Scientist: This site on a bacterial HAD-IIIA family hydrolase mixes bulky tryptophans with charged side chains. How does a small helical binder cover the rings while accommodating the charges?

The target sequence is MHPLCPDLYCRSLSELDFSILARQGRVHICLDLDNTIALRESFEPAEGVPESLDRARREGHVQAFCLVSNIIWGRHRRQRLEHFSRILGIPHFYGALLWNRKPSPRPFREAMRMMGSEPRTTAIVGDQIFTDVAGGKKLGLYTVLVQPLGPDHWTTFWSGRRRQESAILESSGMRLHPKDPPPPDPHP

The starting 67-residue minibinder is MSEEQREEYIEEMQDELDELEEAAEFFKKHDKAFIKAFEIYYKGFKRYGNERGAERALRLIEKVKRR

Predicted structure:
């Protein structure tokens, strides 16, 4: 298995079964923002995400979330992160500046400090192997990869990183879980 | 790549460069990290054919090097 292969591969955050993580003792969850919770630059969470996170907490599968997002600088990017913190009910967040950005382990160490967790009880959920999964693996976190919600940042597009990620998943035989999309939600 | 996607990326690069310039002025540290970041924007603007943006990135690199 490739050393950067994630522990779990899901279509989206809303499809992630948090009970799988809880059975591994992973009850403290770092969440990537862009292309995981929301489209880049959007102030609206992707469909199903708020309900999924609320359910995970209500059912006792998650003790705490922390938002972990690479930012450059500026009030706008921090304000957006704070906005998601409020609307999702997640008081912990870390906006990683240029020199501390993922895949550096520092954002995850700070997230663990805020949640009061340690590596063996912590997971990271994100859409990029070379930032989210790689950073998490440096600390022994459980790593969950999701498919990106929308278009990549220009550097990701330019670098060909998505092709490299596909190769890692294929060479490791990593498959989506669940394999099939869930059935449409019946009327609540 | 469509012309629309290219223009969106150019605008994104310009906005991000504004923020990065602000950060460089505020922190007055991490010169190597800022120079590497500006070099990435230089290459990005060149790849997408925006000579004005590329020249701006070079000026920012020189500004950091001189401080």
């Amino acid at each position: 298995m490739h050393p950067l292969c994630p522990d779990l591969y899901c279509r989206s955050l809303s499809e992630l079964d948090f009970s799988i993580l809880a059975r591994q003792g992973r009850v403290h969850i770092c969440l990537d923002l862009d292309n995981t919770i929301a489209l880049r630059e959007s102030f609206e969470p992707a469909e199903g995400v708020p309900e999924s996170l609320d359910r995970a907490r209500r059912e006792g599968h998650v003790q705490a979330f922390c938002l972990v997002s690479n930012i450059i600088w500026g009030r706008h990017r921090r304000q957006r992160l704070e906005h998601f913190s409020r609307i999702l009910g997640i008081p912990h967040f870390y906006g990683a500046l240029l020199w501390n950005r993922k895949p550096s382990p520092r954002p995850f160490r700070e997230a663990m400090r805020m949640m009061g967790s340690e590596p063996r009880t912590t997971a990271i959920v994100g859409d990029q192997i070379f930032t989210d999964v790689a950073g998490g693996k440096k600390l022994g976190l459980y790593t969950v990869l999701v498919q990106p919600l929308g278009p990549d940042h220009w550097t990701t597009f330019w670098s060909g990183r998505r092709r490299q990620e596909s190769a890692i998943l294929e060479s490791s035989g990593m498959r989506l879980h669940p394999k099939d999309p869930p059935p449409p939600d019946p009327h609540p | 790549m469509s012309e629309e996607q290219r223009e969106e990326y150019i605008e994104e690069m310009q906005d991000e460069l504004d923020e990065l310039e602000e950060a460089a002025e505020f922190f007055k540290k991490h010169d190597k990290a800022f120079i590497k970041a500006f070099e990435i924007y230089y290459k990005g603007f060149k790849r997408y054919g925006n000579e004005r943006g590329a020249e701006r990135a070079l000026r920012l690199i020189e500004k950091v090097k001189r401080r």

Colleague: We can compare mutated binders with the parent, the best design so far. All structures and binding effects here come from scoring modelled interfaces, not from measurement.

Scientist: What does E16N/A37L do, with a mutation in each helix?

Colleague: It gives a large predicted loss. In the parent, E16 forms a salt bridge with target R77 and hydrogen bonds to target H153 and W154, while A37 touches target L98. Asparagine is shorter and neutral, so it may not sustain that network, but the model finds no reliable placement for this binder.

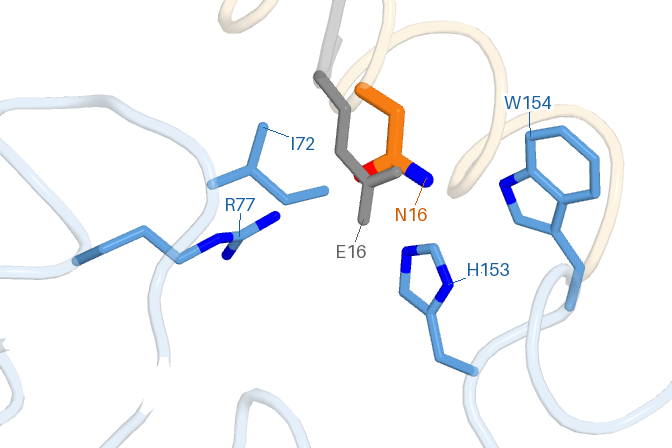
E16N beside target I72, R77, H153 and W154, with the old side chain gray, the new one orange and target residues blue. Each close-up shows one of several predicted models, with close polar atoms joined by dashes; some don't hold up in repeat predictions, and the text doesn't count them.

Scientist: And E16R/A37L?

Colleague: This also scores far below the parent, with no dependable structure. Arginine could repel target R77, though both designs contain A37L, so neither isolates position 16.

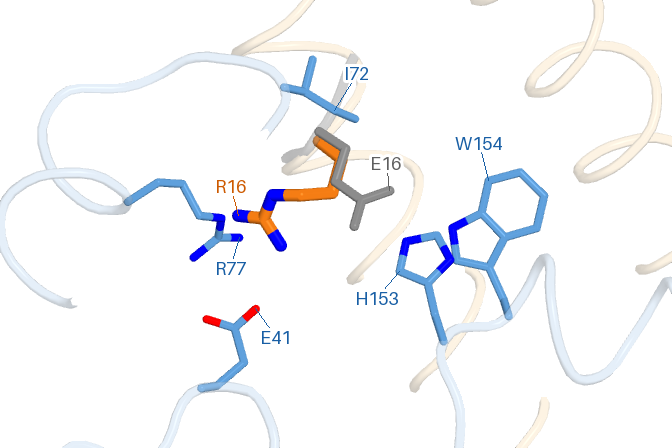
E16R with target E41, I72, R77, H153 and W154.

Scientist: What about E19D/F26A in the first helix?

Colleague: Predicted binding is essentially unchanged, so the parent stays. The shorter D19 keeps the salt bridge to target R77, touches target W73 and hydrogen bonds to target H76. A26 gives up most of the phenylalanine's contact with W73, and binder E16 loses its bridge. Gains and losses may cancel.

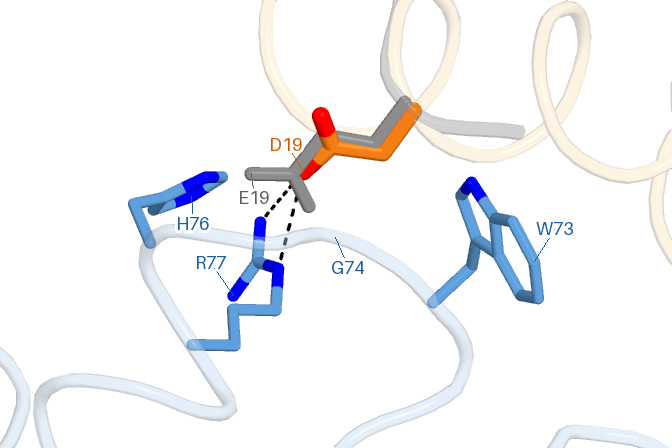
E19D with target W73, G74, H76 and R77.

Scientist: How does E12F/M13S fare?

Colleague: It is predicted to weaken binding greatly. Both original residues lie against target W154, and E12 pairs with target R40. Removing the charge and shrinking the methionine could each hurt, but the new arrangement is too uncertain to interpret.

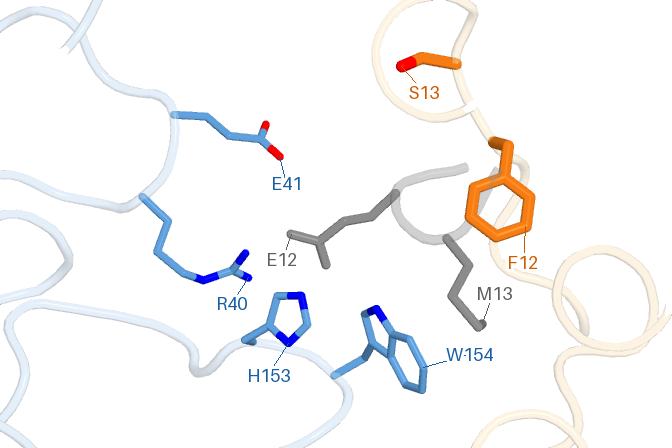
E12F/M13S laid onto the parent's pose, with target R40, E41, H153 and W154.

Scientist: Suppose E19D is paired with R47Y?

Colleague: That is a predicted gain, and the design becomes the parent. D19 retains the bridge to target R77, while E16 again loses it. Y47 replaces arginine against target W158, perhaps offering a better surface for the indole ring. Binder Y48 now packs against target W154 and hydrogen bonds to its backbone, and binder F27 reaches target L97. Neither mutation can take sole credit.

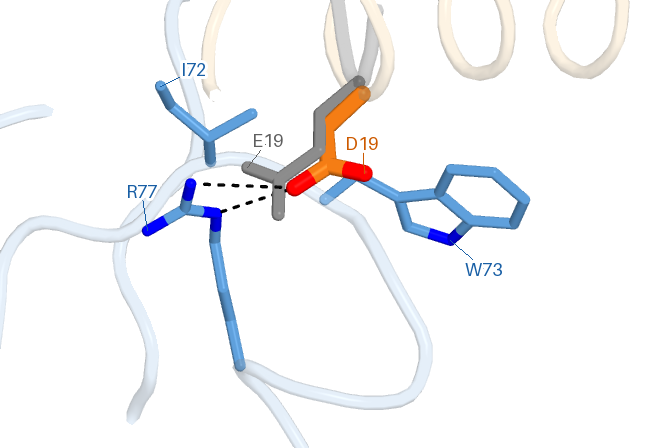
E19D with target I72, W73 and R77.

Scientist: From there, M13D/F26A?

Colleague: Predicted binding is sharply reduced, and no trustworthy pose emerges. M13 and F26 cover target W154 and W73, respectively. Since F26A is tolerated alongside E19D, I suspect the cost of putting a charge where methionine meets a ring.

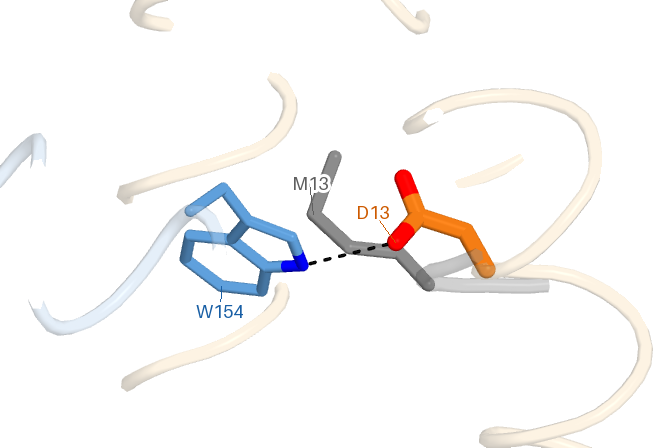
M13D beside target W154.

Scientist: What happens with D19Y/I40F?

Colleague: It scores far below the parent. Tyrosine cannot replace D19's salt bridge to target R77, and phenylalanine adds bulk where binder I40 meets target W154. Without a credible modelled complex, their effects remain entangled.

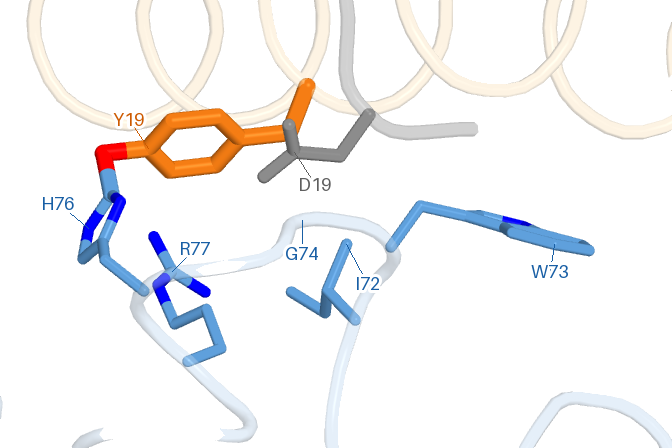
D19Y with target I72, W73, G74, H76 and R77.

Scientist: And M1F/Y9E, near the amino terminus?

Colleague: The pair is predicted to diminish binding greatly. F1 touches target F157 as methionine does. E9 gains a salt bridge to target R40, but surrenders tyrosine's hydrogen bond to the target D152 backbone and its packing against target H153, W154 and F157. The new charge pair apparently cannot repay that.

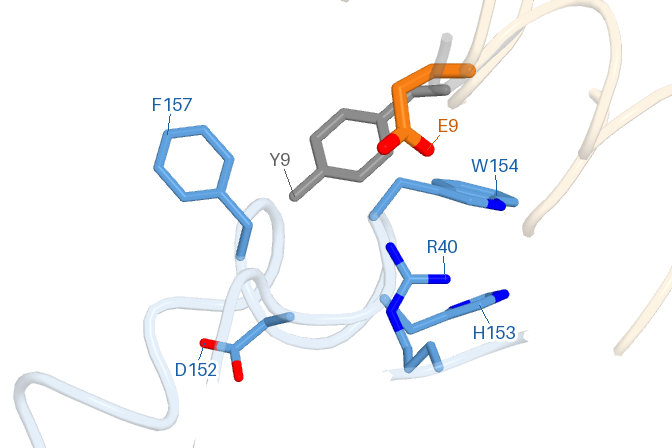
Y9E with target R40, D152, H153, W154 and F157.

Scientist: What of H30R/I40L?

Colleague: It scores about level with the parent and is not kept. R30, in the loop between the helices, rests on target W99 just as histidine does. Binder L40 keeps contact with target W154 and adds W158, while binder F27 slips off target L97. The interface seems to accept these similar contacts without benefiting.

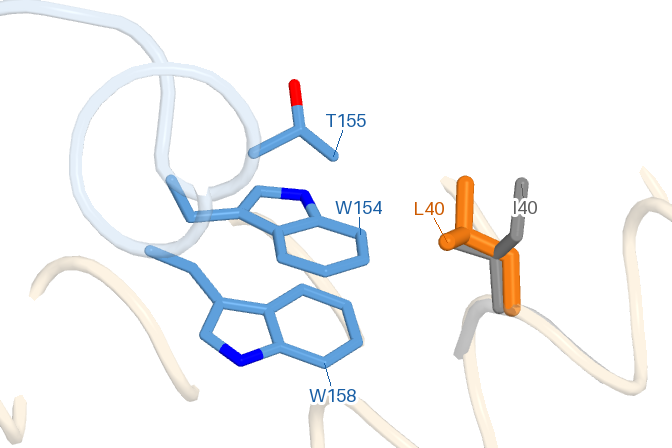
I40L with target W154, T155 and W158.

Scientist: How about G44L/Y47M in the second helix?

Colleague: There is a large predicted loss. L44 packs against target W154 and W158, which glycine only grazes, but M47 holds no stable contact. Binder K43 also leaves W158, and binder Y48 loses its backbone hydrogen bond. Leucine may crowd its neighbours out, or the tyrosine ring may be missed.

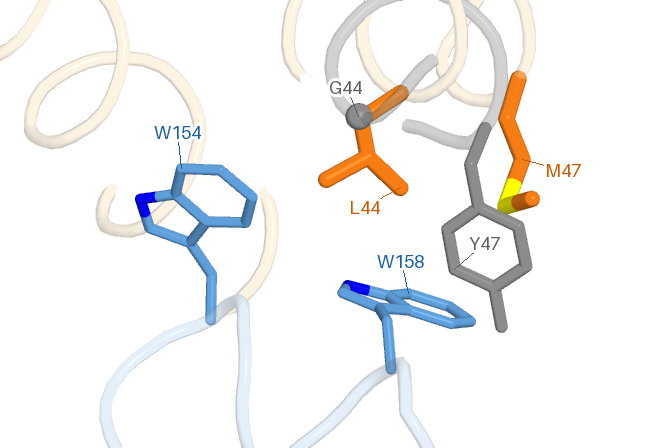
G44L/Y47M with target W154 and W158.

Scientist: What does E12K/L20E give?

Colleague: Predicted binding is much reduced. Although E12 sits near the like-charged target E41, lysine finds no lasting partner, forfeiting the bridge to target R40 and contact with target W154. E20 touches target W73 instead of covering target I72 as leucine does. Both changes plausibly spoil a chemical match.

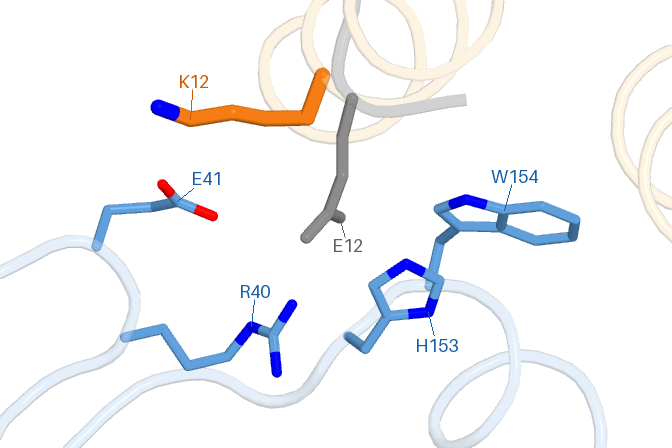
E12K with target R40, E41, H153 and W154.

Scientist: And D19K/F27M?

Colleague: It is predicted to weaken binding severely, leaving the pose unresolved. Lysine puts a positive charge where D19 pairs with target R77. Methionine replaces a loop ring that lies against target W73, L97 and W99. Either could contribute.

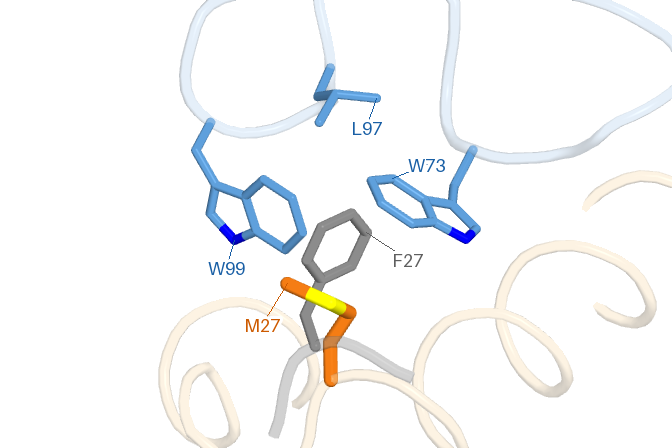
F27M with target W73, L97 and W99.

Scientist: What about E22F/F27K?

Colleague: It scores below the parent. F22 hardly reaches target W73, which the glutamate does contact. K27 still meets target W73 and W99 but loses L97, and binder F26 comes away from W73. Poorer coverage of this hydrophobic patch may explain the drop.

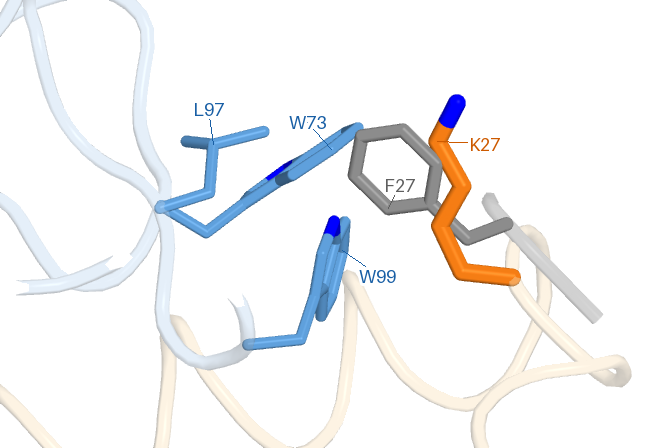
F27K with target W73, L97 and W99.

Scientist: How does H30R/A37L compare?

Colleague: Predicted binding is improved, and both mutations carry forward. R30 stays on target W99, while L37 only brushes target L98 and R101. Binder F27 shifts from target L97 to L98, and binder A33 gains target W99. The mutated residues' own contacts hardly explain the gain, so repositioning may matter. A37L's tolerance here also points to E16 as the earlier trouble.

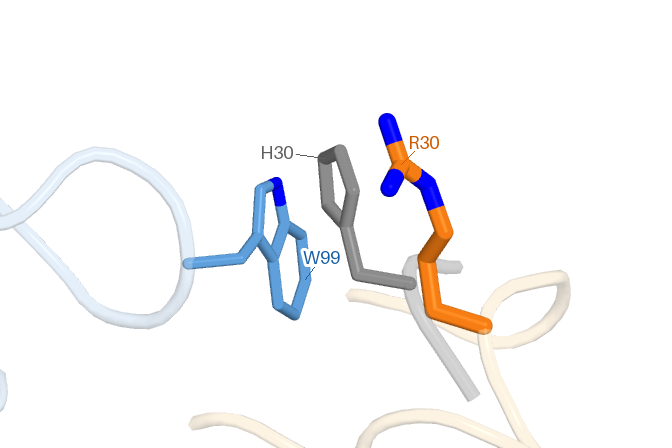
H30R beside target W99.

Scientist: What follows from M13Y/E22D?

Colleague: A large predicted loss, with no convincing pose. Tyrosine may fit poorly in M13's place against target W154, and aspartate shortens the side chain facing target W73. Every design replacing M13 fares badly, though always with another mutation present.

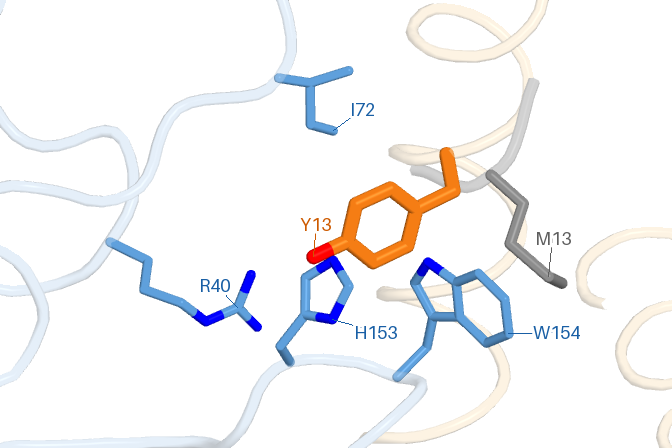
M13Y laid onto the parent's pose, with target R40, I72, H153 and W154.

Scientist: And A23M/F26Y?

Colleague: That scores far below the parent. Both positions still touch target W73, and M23 trades target L98 for L97 and W99. Binder F27 and A33 lose their recently gained contacts, so the larger methionine may displace its neighbours. The contacts do not fully explain so steep a fall.

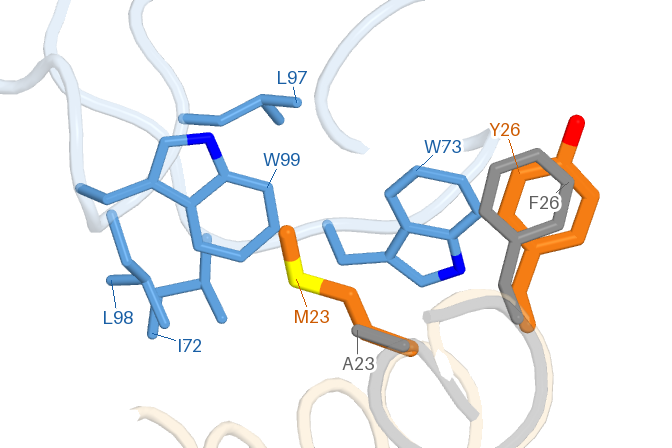
A23M/F26Y with target I72, W73, L97, L98 and W99.

Scientist: What does I40F/Y48F do?

Colleague: It is predicted to boost binding and becomes the parent. Binder I40 only skims target W154 and W158, whereas F40 packs against both and target T155. F48 loses tyrosine's backbone hydrogen bond and W158 contact but stays against target W154 and F157. Fuller aromatic packing may outweigh that bond, though neither mutation is isolated. The result also implicates D19Y in the earlier D19Y/I40F loss.

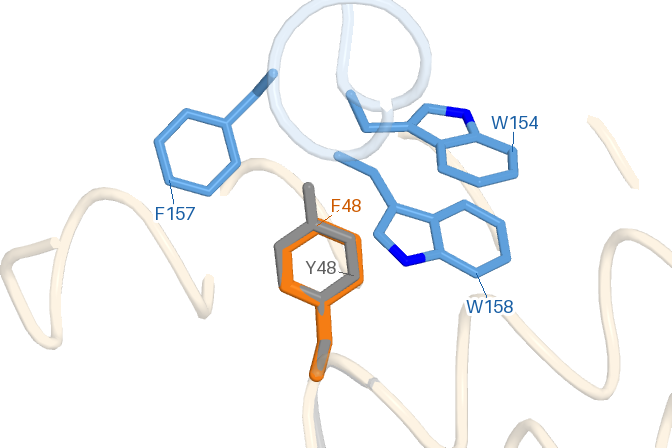
Y48F with target W154, F157 and W158.

Scientist: Which design is best overall?

Colleague: That one, carrying E19D/H30R/A37L/I40F/R47Y/Y48F. It scores far above the start, with a confidently predicted interface.

Its sequence is MSEEQREEYIEEMQDELDDLEEAAEFFKKRDKAFIKLFEFYYKGFKYFGNERGAERALRLIEKVKRR

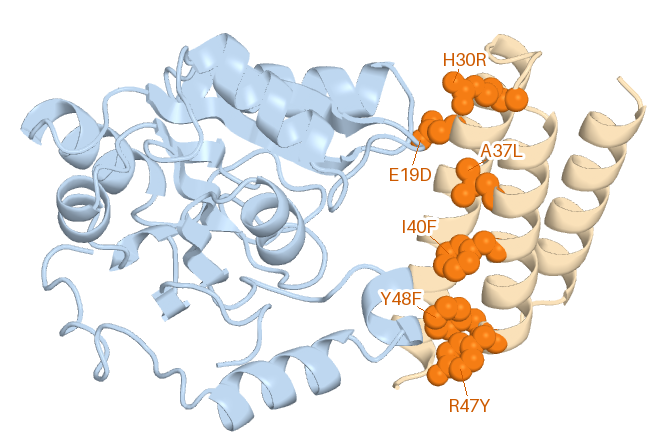
The final complex, with the target pale blue, the binder pale orange and side chains differing from the start as orange spheres.

Scientist: So what does this target want from a binder?

Colleague: The predictions favor hydrophobic and aromatic cover around target W154, F157 and W158, supplied by binder Y9, M13, F40, Y47 and F48. They also favor binder L20 against target I72, and binder F27 against the patch around target W73. Acids suit binder positions 12 and 19, opposite target R40 and R77, while binder E16 supplies hydrogen bonds to target H153 and W154.

Because the mutations come in pairs, individual preferences remain inferences. Still, the predictions argue against removing or reversing those acidic charges, putting charges at binder positions 9, 13, 20 or 27, and enlarging binder A23 or G44, where new contacts come at their neighbours' expense.